The target is an HTH marR-type domain-containing protein from Lacticaseibacillus.

Target sequence: MKKSIIRAMASADEFSRHIHSVPNTPLNATQLDILFNIASSVDAIRPSELAARMNVARPIITKGAAPLIDLGYLSKVPDANDGRSFTYAITRSGESLTAGLLGQQYYQNMDKLFEVLGKKKLNKLTRLLDEANAALR

Starting minibinder sequence: SPNNPLFALAVYVAERFPDEEEEREFFRLFQKALDDPEEFDETKRELRELLEKNNLMTEAAQIFLSMLERYRRAQQQ

Backbone model:
């Protein structure tokens, strides 16, 4: 029936959004974006470079980074040639937080789904999704 | 060790490979990067190529490669 297909598509879309949602943490989305962008940089990064990378105004970076520095996840690294400029570097604690957030999202979602649905229902969901994907190829 | 952020990210990235043979190659290259500092730059390039070949140069993979480089630099100091 057309109604059952529309319901399935809406449910699948909502399910996809939940799986890709921001990890359960006291950090807001901007702070997580700052953290992940700095974590993906080998070298310390200037606030202006980070703002350009994230396509946001520099004050958004400065305001968002301050709590991450206060919590010890980022550090300011002064420029040896210009004492007024600095870069952000991820700390060891920040690296641990980043890895935990990425891993936690994956494992928490799996644990929740297994707890609620159980093995039989998860296997059925997989089969139905595989059949649907095959039909749409 | 299992609690090392670098190892945790390696496992997270590796689980996304569609082919078990390429997943094993990823771990082989990761171990080589840790064990062979003289070939690190080449091994990192091979890791990047393997990830790109499989469309796995995600945010997590970029963070993994950056963390691997920072780990290597810390061992040289």
């Amino acid at each position: 029936m057309k109604k059952s297909i529309i319901r399935a598509m809406a449910s699948a879309d909502e399910f996809s959004r939940h799986i890709h949602s921001v990890p359960n943490t006291p950090l807001n989305a901007t702070q997580l974006d700052i953290l992940f962008n700095i974590a993906s940089s080998v070298d310390a990064i200037r606030p202006s470079e980070l703002a350009a990378r994230m396509n946001v105004a520099r004050p958004i970076i400065t305001k968002g980074a301050a709590p991450l520095i206060d919590l010890g996840y980022l550090s300011k690294v002064p420029d040896a040639n210009d004492g007024r400029s600095f870069t952000y570097a991820i700390t060891r604690s920040g690296e641990s937080l980043t890895a935990g957030l990425l891993g936690q999202q994956y494992y928490q979602n799996m644990d929740k789904l297994f707890e609620v649905l159980g093995k039989k229902k998860l296997n059925k969901l997989t089969r139905l999704l595989d059949e649907a994907n095959a039909a749409l190829r | 060790s299992p609690n090392n952020p670098l190892f945790a990210l390696a496992v997270y990235v590796a689980e996304r490979f569609p082919d078990e043979e390429e997943e094993r190659e990823f771990f082989r290259l990761f171990q080589k990067a840790l064990d062979d500092p003289e070939e690190f730059d080449e091994t990192k390039r091979e890791l990047r190529e393997l990830l790109e070949k499989n469309n796995l140069m995600t945010e997590a993979a970029q963070i993994f490669l950056s963390m691997l480089e920072r780990y290597r630099r810390a061992q040289q100091q």

All structures and binding effects here come from computation rather than measurement.

Q: Is mutating the binder with I63V and R70Y predicted to help or hurt?

A: Hurt. In the starting design, I63 on binder helix 4 rests against target F36, A39, S40 and T98. Its helix neighbour R70 hydrogen-bonds to the backbone of target A39 and S41, lies against I90 and forms a salt bridge with E95. The variant has no reliable bound model. Valine is shorter and tyrosine has no positive charge, so either could contribute. The start remains the working design.

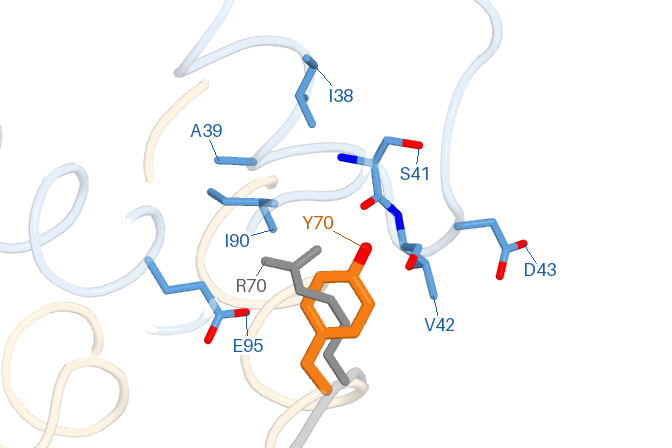
R70Y overlaid on the earlier pose near target A39, S41, I90 and E95, with the old side chain gray, the new one orange and target residues blue. In every panel, a dashed line is a polar contact in that particular model; the text counts only contacts that most of the models share.

Q: Could V11E weaken the interaction with the target?

A: Yes, it is predicted to. V11 on binder helix 1 only grazes target Y107, yet with glutamate there the complex cannot be modelled with confidence. So faint a contact does not explain the result. The mutation is dropped.

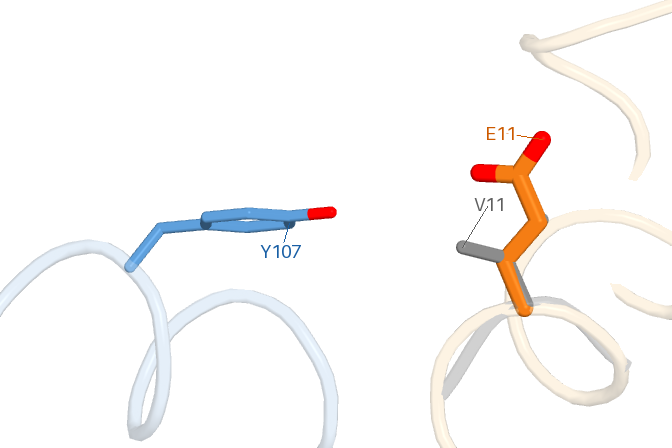
V11E overlaid on the earlier pose beside target Y107.

Q: Estimate whether P5L with L9G improves, impairs or maintains binding.

A: The prediction is that it impairs it. On helix 1, P5 sits against target E95 and S96, and L9 against A99 and L102. The variant finds no convincing placement. Glycine removes a hydrophobic side chain and tends to loosen helices, a plausible cause, although P5L may share the blame. Neither is kept.

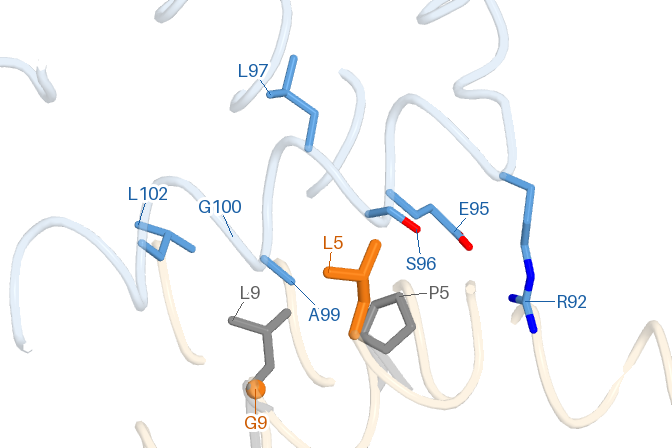
P5L and L9G overlaid on the earlier pose near target E95, S96, A99 and L102.

Q: Summarise the binding consequence of E15Q.

A: Predicted binding is essentially unaltered. E15 on helix 1 lies against target Y106. Glutamine, similar in shape but uncharged, keeps that contact and adds a hydrogen bond to the same residue. An extra hydrogen bond need not pay, perhaps because the groups involved could otherwise bond to water. The working design keeps E15.

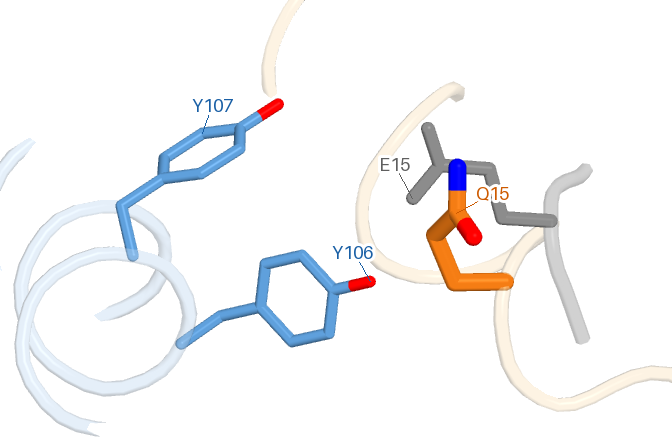
E15Q beside target Y106 and Y107.

Q: Is the R70K, R73N variant predicted to improve on the working design?

A: No, it is a step backward. R70 reaches the target backbone and E95, while R73, about a turn further along helix 4, forms a salt bridge with D43 in a target loop. No dependable complex emerges after the change. Lysine offers fewer hydrogen-bond donors than arginine, and asparagine is short and neutral, so both interactions may suffer. The pair is discarded.

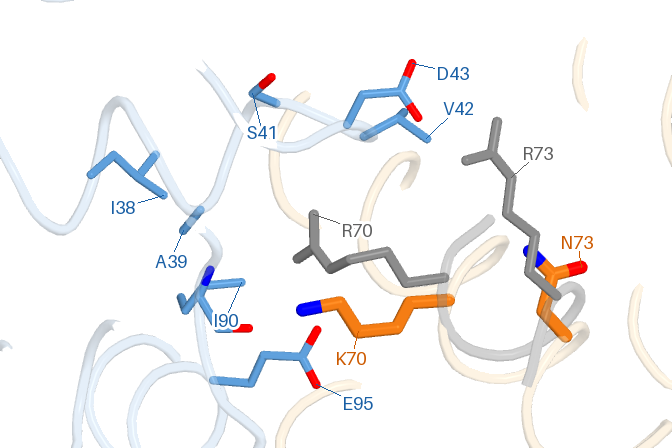
R70K and R73N overlaid on the earlier pose near target A39, S41, D43 and E95.

Q: Assess whether M67L damages binding.

A: It does; predicted binding suffers. M67 on helix 4 leans on target E95, the salt-bridge partner of binder R70. With leucine, the binder's position becomes uncertain. A flexible, unbranched methionine may fit here where a branched side chain cannot, though the contacts do not establish this. M67 stays.

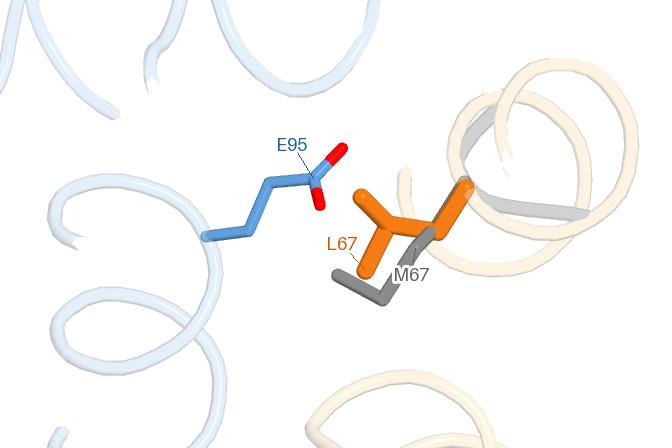
M67L overlaid on the earlier pose beside target E95.

Q: Are E15I and S66I together expected to help or hurt?

A: Hurt. Binder E15 touches target Y106, while S66 on helix 4 nestles against target S40 and V42 and hydrogen-bonds to the S40 backbone. The double mutant yields no trustworthy pose. Isoleucine may be too bulky so close to the target backbone, but its effect cannot be separated from that of E15I. Both are dropped.

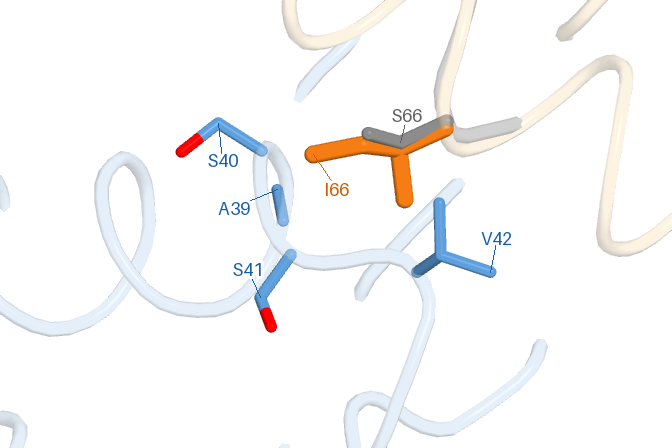
S66I overlaid on the earlier pose near target S40 and V42.

Q: Could I63L with R70I weaken the interaction?

A: Yes, the model suggests so. Leucine reshapes the side chain lying on target F36, A39, S40 and T98. Isoleucine at binder position 70 could supply neither arginine's hydrogen bonds to the target backbone nor its salt bridge to E95. The variant cannot be placed reliably, so these explanations are inferences, and neither mutation is kept.

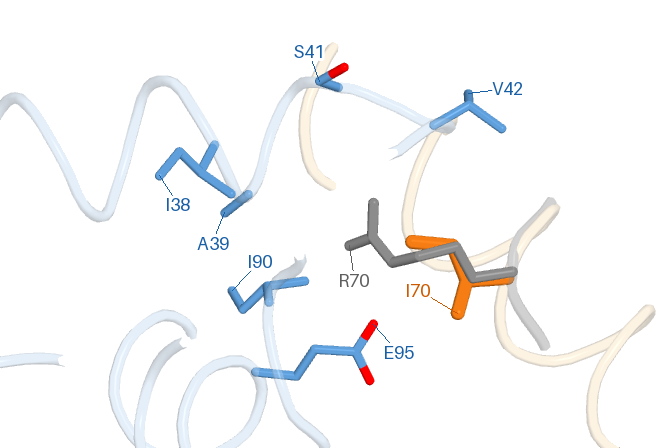
R70I overlaid on the earlier pose near target A39, S41, I90 and E95.

Q: Estimate whether E15Y with I63Q improves, impairs or maintains binding.

A: It is predicted to impair it. Tyrosine puts a large ring where binder E15 meets target Y106, and glutamine brings a polar amide to the largely nonpolar patch around target F36 and A39. The bound arrangement is no longer clear. Burying an amide without partners could be costly, but either mutation may be responsible. The working design is unchanged.

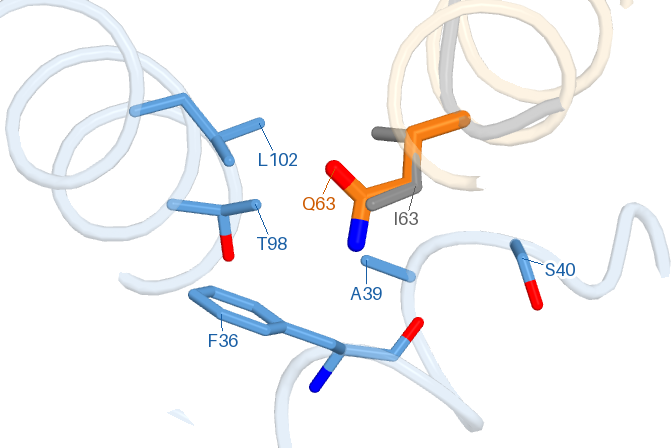
I63Q overlaid on the earlier pose near target F36, A39, S40 and T98.

Q: Summarise the binding consequence of R70K alone.

A: Reduced binding is predicted, again without a credible complex. Lysine retains the positive charge, so charge alone appears insufficient. Arginine's broad, flat guanidinium group can donate hydrogen bonds in several directions, which probably lets it engage the backbone of target A39 and S41 together with E95. That fits the earlier variants carrying tyrosine, lysine or isoleucine here. R70 stays.

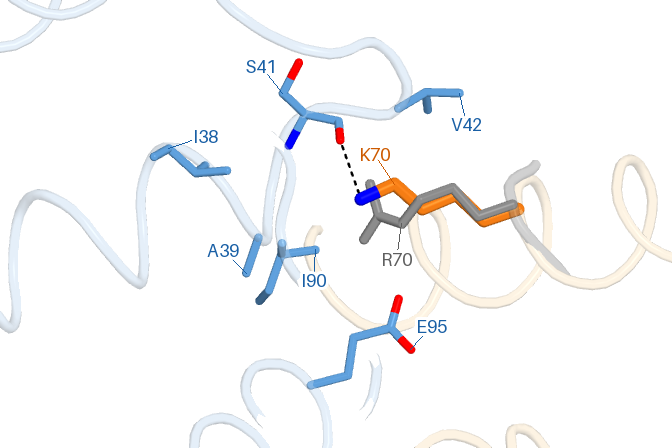
R70K near target A39, S41, I90 and E95.

Q: Is E15H predicted to be an improvement on the working design?

A: Yes, an improvement. Where glutamate rests on target Y106, histidine hydrogen-bonds to the adjacent Y107. Its compact polar ring may suit these tyrosines, and since glutamine brought no gain, removing the negative charge is unlikely to be the whole reason. E15H enters the working design.

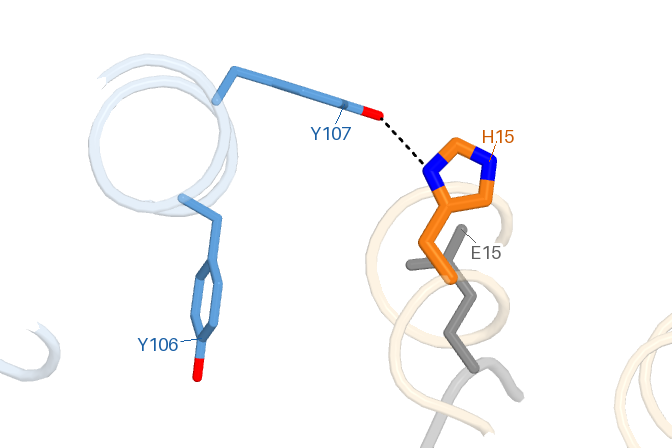
E15H beside target Y106 and Y107.

Q: Assess whether P5R with R16G damages binding.

A: It does, in the prediction. Arginine at binder position 5 gains a hydrogen bond to target S96 but gives up proline's contact with E95. Further along helix 1, R16 lies against target Y106, whereas glycine makes no lasting contact. Binder H15 picks up a hydrogen bond to Y106, yet the new bonds evidently fail to offset the lost packing or a possibly looser helix. The pair is dropped.

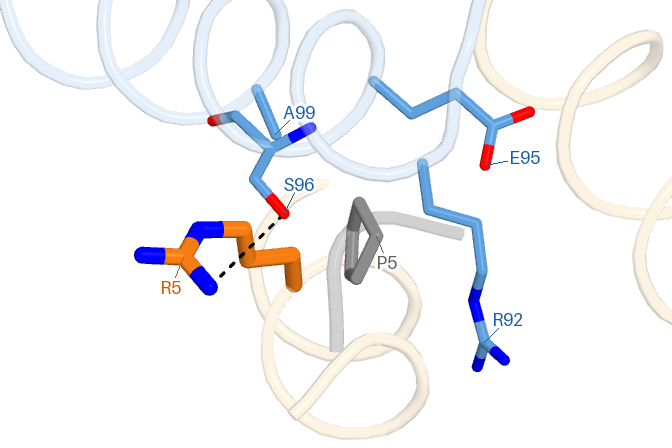
P5R near target E95 and S96.

Q: Should P5H with L9I help or hurt, according to the model?

A: Hurt. Histidine keeps proline's contact with target S96 but loses E95. Isoleucine sits more fully against target L102, which L9 only brushes in the working design. Losing the E95 contact echoes P5R, hinting that proline fits better, though neither replacement is tested alone. P5 and L9 remain.

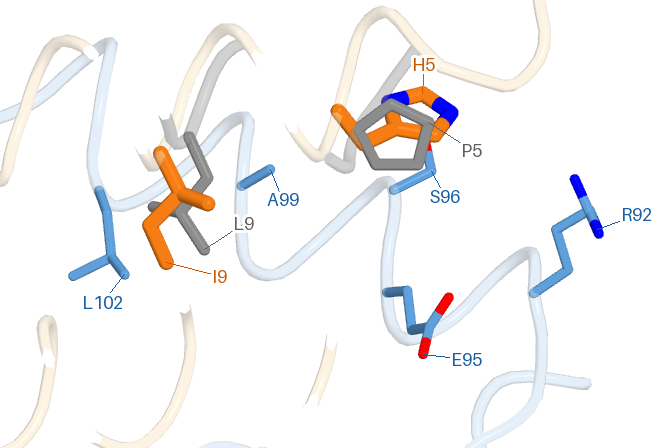
P5H and L9I near target E95, S96 and L102.

Q: Could Y12V weaken the interaction?

A: Unlikely; it is predicted to strengthen it. In the working design, Y12 on helix 1 spreads over target L102, G103 and Y106. Valine contacts Y106 and Y107 instead, and binder H15 now also packs against Y107. A smaller nonpolar side chain may let the helix settle more comfortably against the target's tyrosines. Y12V joins E15H in the working design.

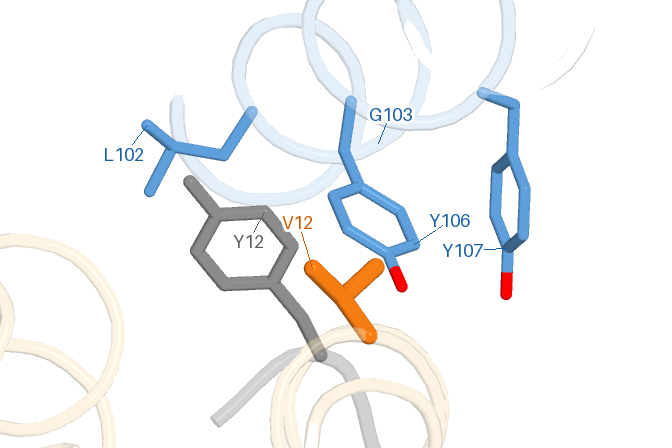
Y12V near target L102, G103, Y106 and Y107.

Q: Estimate whether E59Q with S66A improves, impairs or maintains binding.

A: It is expected to improve it. On helix 4, Q59 lies against target F36 just as glutamate does. A66 stays against target S40 and V42 but lacks serine's hydrogen bond to the S40 backbone, which is therefore dispensable here. Removing a charge beside an aromatic ring could help, as could alanine's small size and preference for helices. Neither can be credited alone, and both are carried forward.

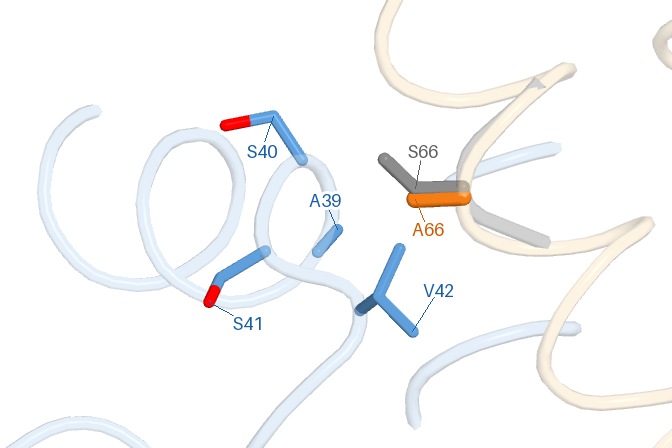
S66A near target S40 and V42.

Q: Summarise the binding consequence of P5A with V11E.

A: Little change is predicted. Alanine only skims target E95, S96 and A99, whereas proline sits firmly on E95 and S96. Glutamate, like valine, hardly reaches target Y107. V11E hurt the starting design, so its effect seems to depend on the rest of the binder, in a way the contacts do not reveal. Neither mutation is adopted.

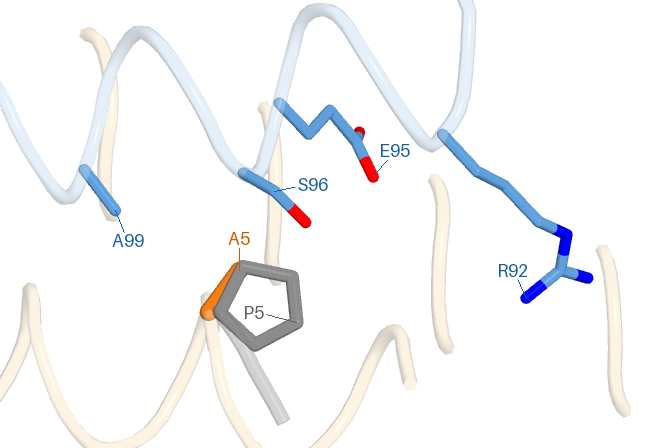
P5A near target E95, S96 and A99.

Q: Is the I63V, E69Q variant predicted to improve on the working design?

A: No, it is roughly equal. Valine keeps the contacts with target A39, S40 and T98 and exchanges F36 for L102. On the same binder helix, Q69 rests on target V42 as E69 does, suggesting that this contact needs no charge. The tolerance of valine also points toward R70Y as the problem in the first step, although the background differs. I63 and E69 stay.

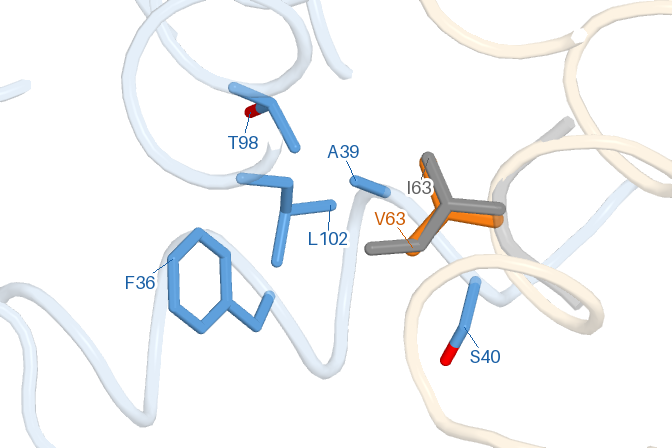
I63V near target F36, A39, S40, T98 and L102.

Q: Assess whether Q62R damages binding.

A: It doesn't; predicted binding is stable. Position 62 on binder helix 4 makes only glancing contact with target S40, whether it holds glutamine or arginine. The added charge finds no partner on the target, which probably explains its lack of effect. Q62 is retained.

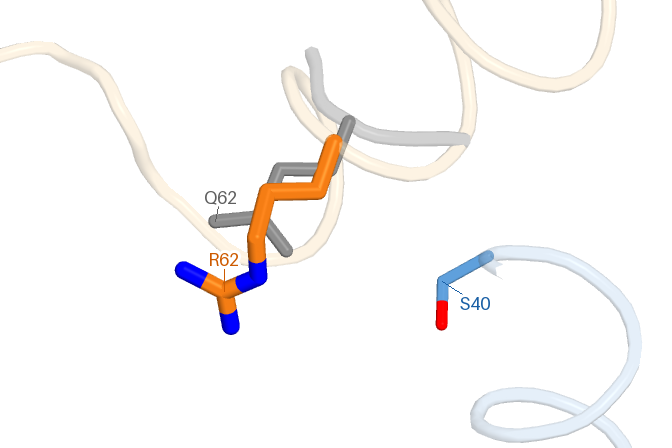
Q62R beside target S40.

Q: Is V12I predicted to help or hurt?

A: Neither. In the working design V12 rests on target Y106. Isoleucine also reaches L102 and G103, and binder H15 gains a hydrogen bond to Y106. Tyrosine touched those same residues and fared worse than valine, so a modest, branched shape seems to matter more than reach. V12 stays.

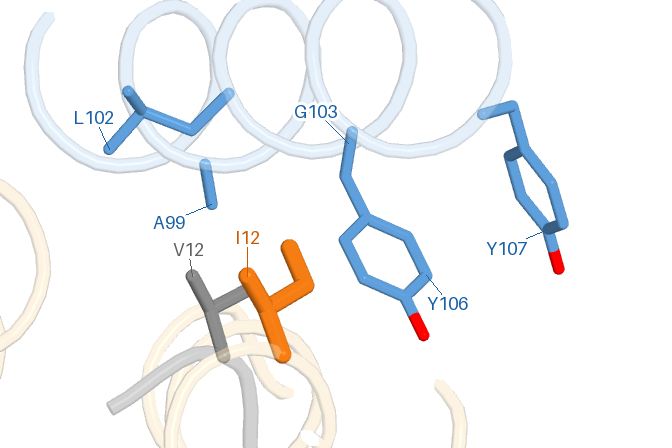
V12I near target L102, G103 and Y106.

The best design overall carries Y12V, E15H, E59Q and S66A. It is predicted to bind far better than the start, and its interface is modelled with confidence.

Final sequence: SPNNPLFALAVVVAHRFPDEEEEREFFRLFQKALDDPEEFDETKRELRELLEKNNLMTQAAQIFLAMLERYRRAQQQ

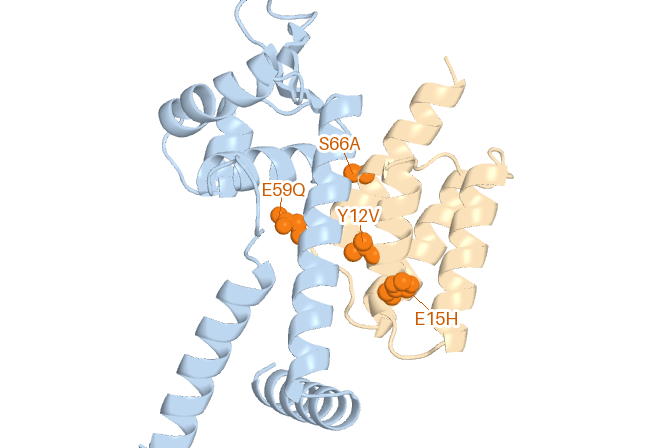
The final complex, with the target pale blue, the binder pale orange and side chains that differ from the start as orange spheres.

On binder helix 4, the predictions favor arginine at 70 to engage the target's A39 and S41 backbone, I90 and E95, with methionine at 67 also against E95. Position 63 suits isoleucine or valine on the patch around target A39, S40 and T98. Glutamine at 59 against target F36 and alanine at 66 against S40 and V42 are favored as a pair. R73 supplies a salt bridge to target D43, though its value is never isolated, while positions 62 and 69 tolerate the charge changes tried.

On helix 1, the predictions favor valine or isoleucine at 12 and histidine at 15, facing target Y106 and Y107. In the final model, H15 packs on Y106 and shares a backbone hydrogen bond with it. Binder R16 also rests on Y106, L9 on L102, and P5 on E95 and S96.

The clearest things to avoid are replacing R70, even with lysine, putting leucine at 67 and keeping a bulky tyrosine at 12. Glycine at 9 or 16, large residues at 5, leucine or glutamine at 63 and isoleucine at 66 are also suspect, though each appears only alongside another mutation. Throughout, the predictions seem to reward side chains that fit more than added hydrogen bonds.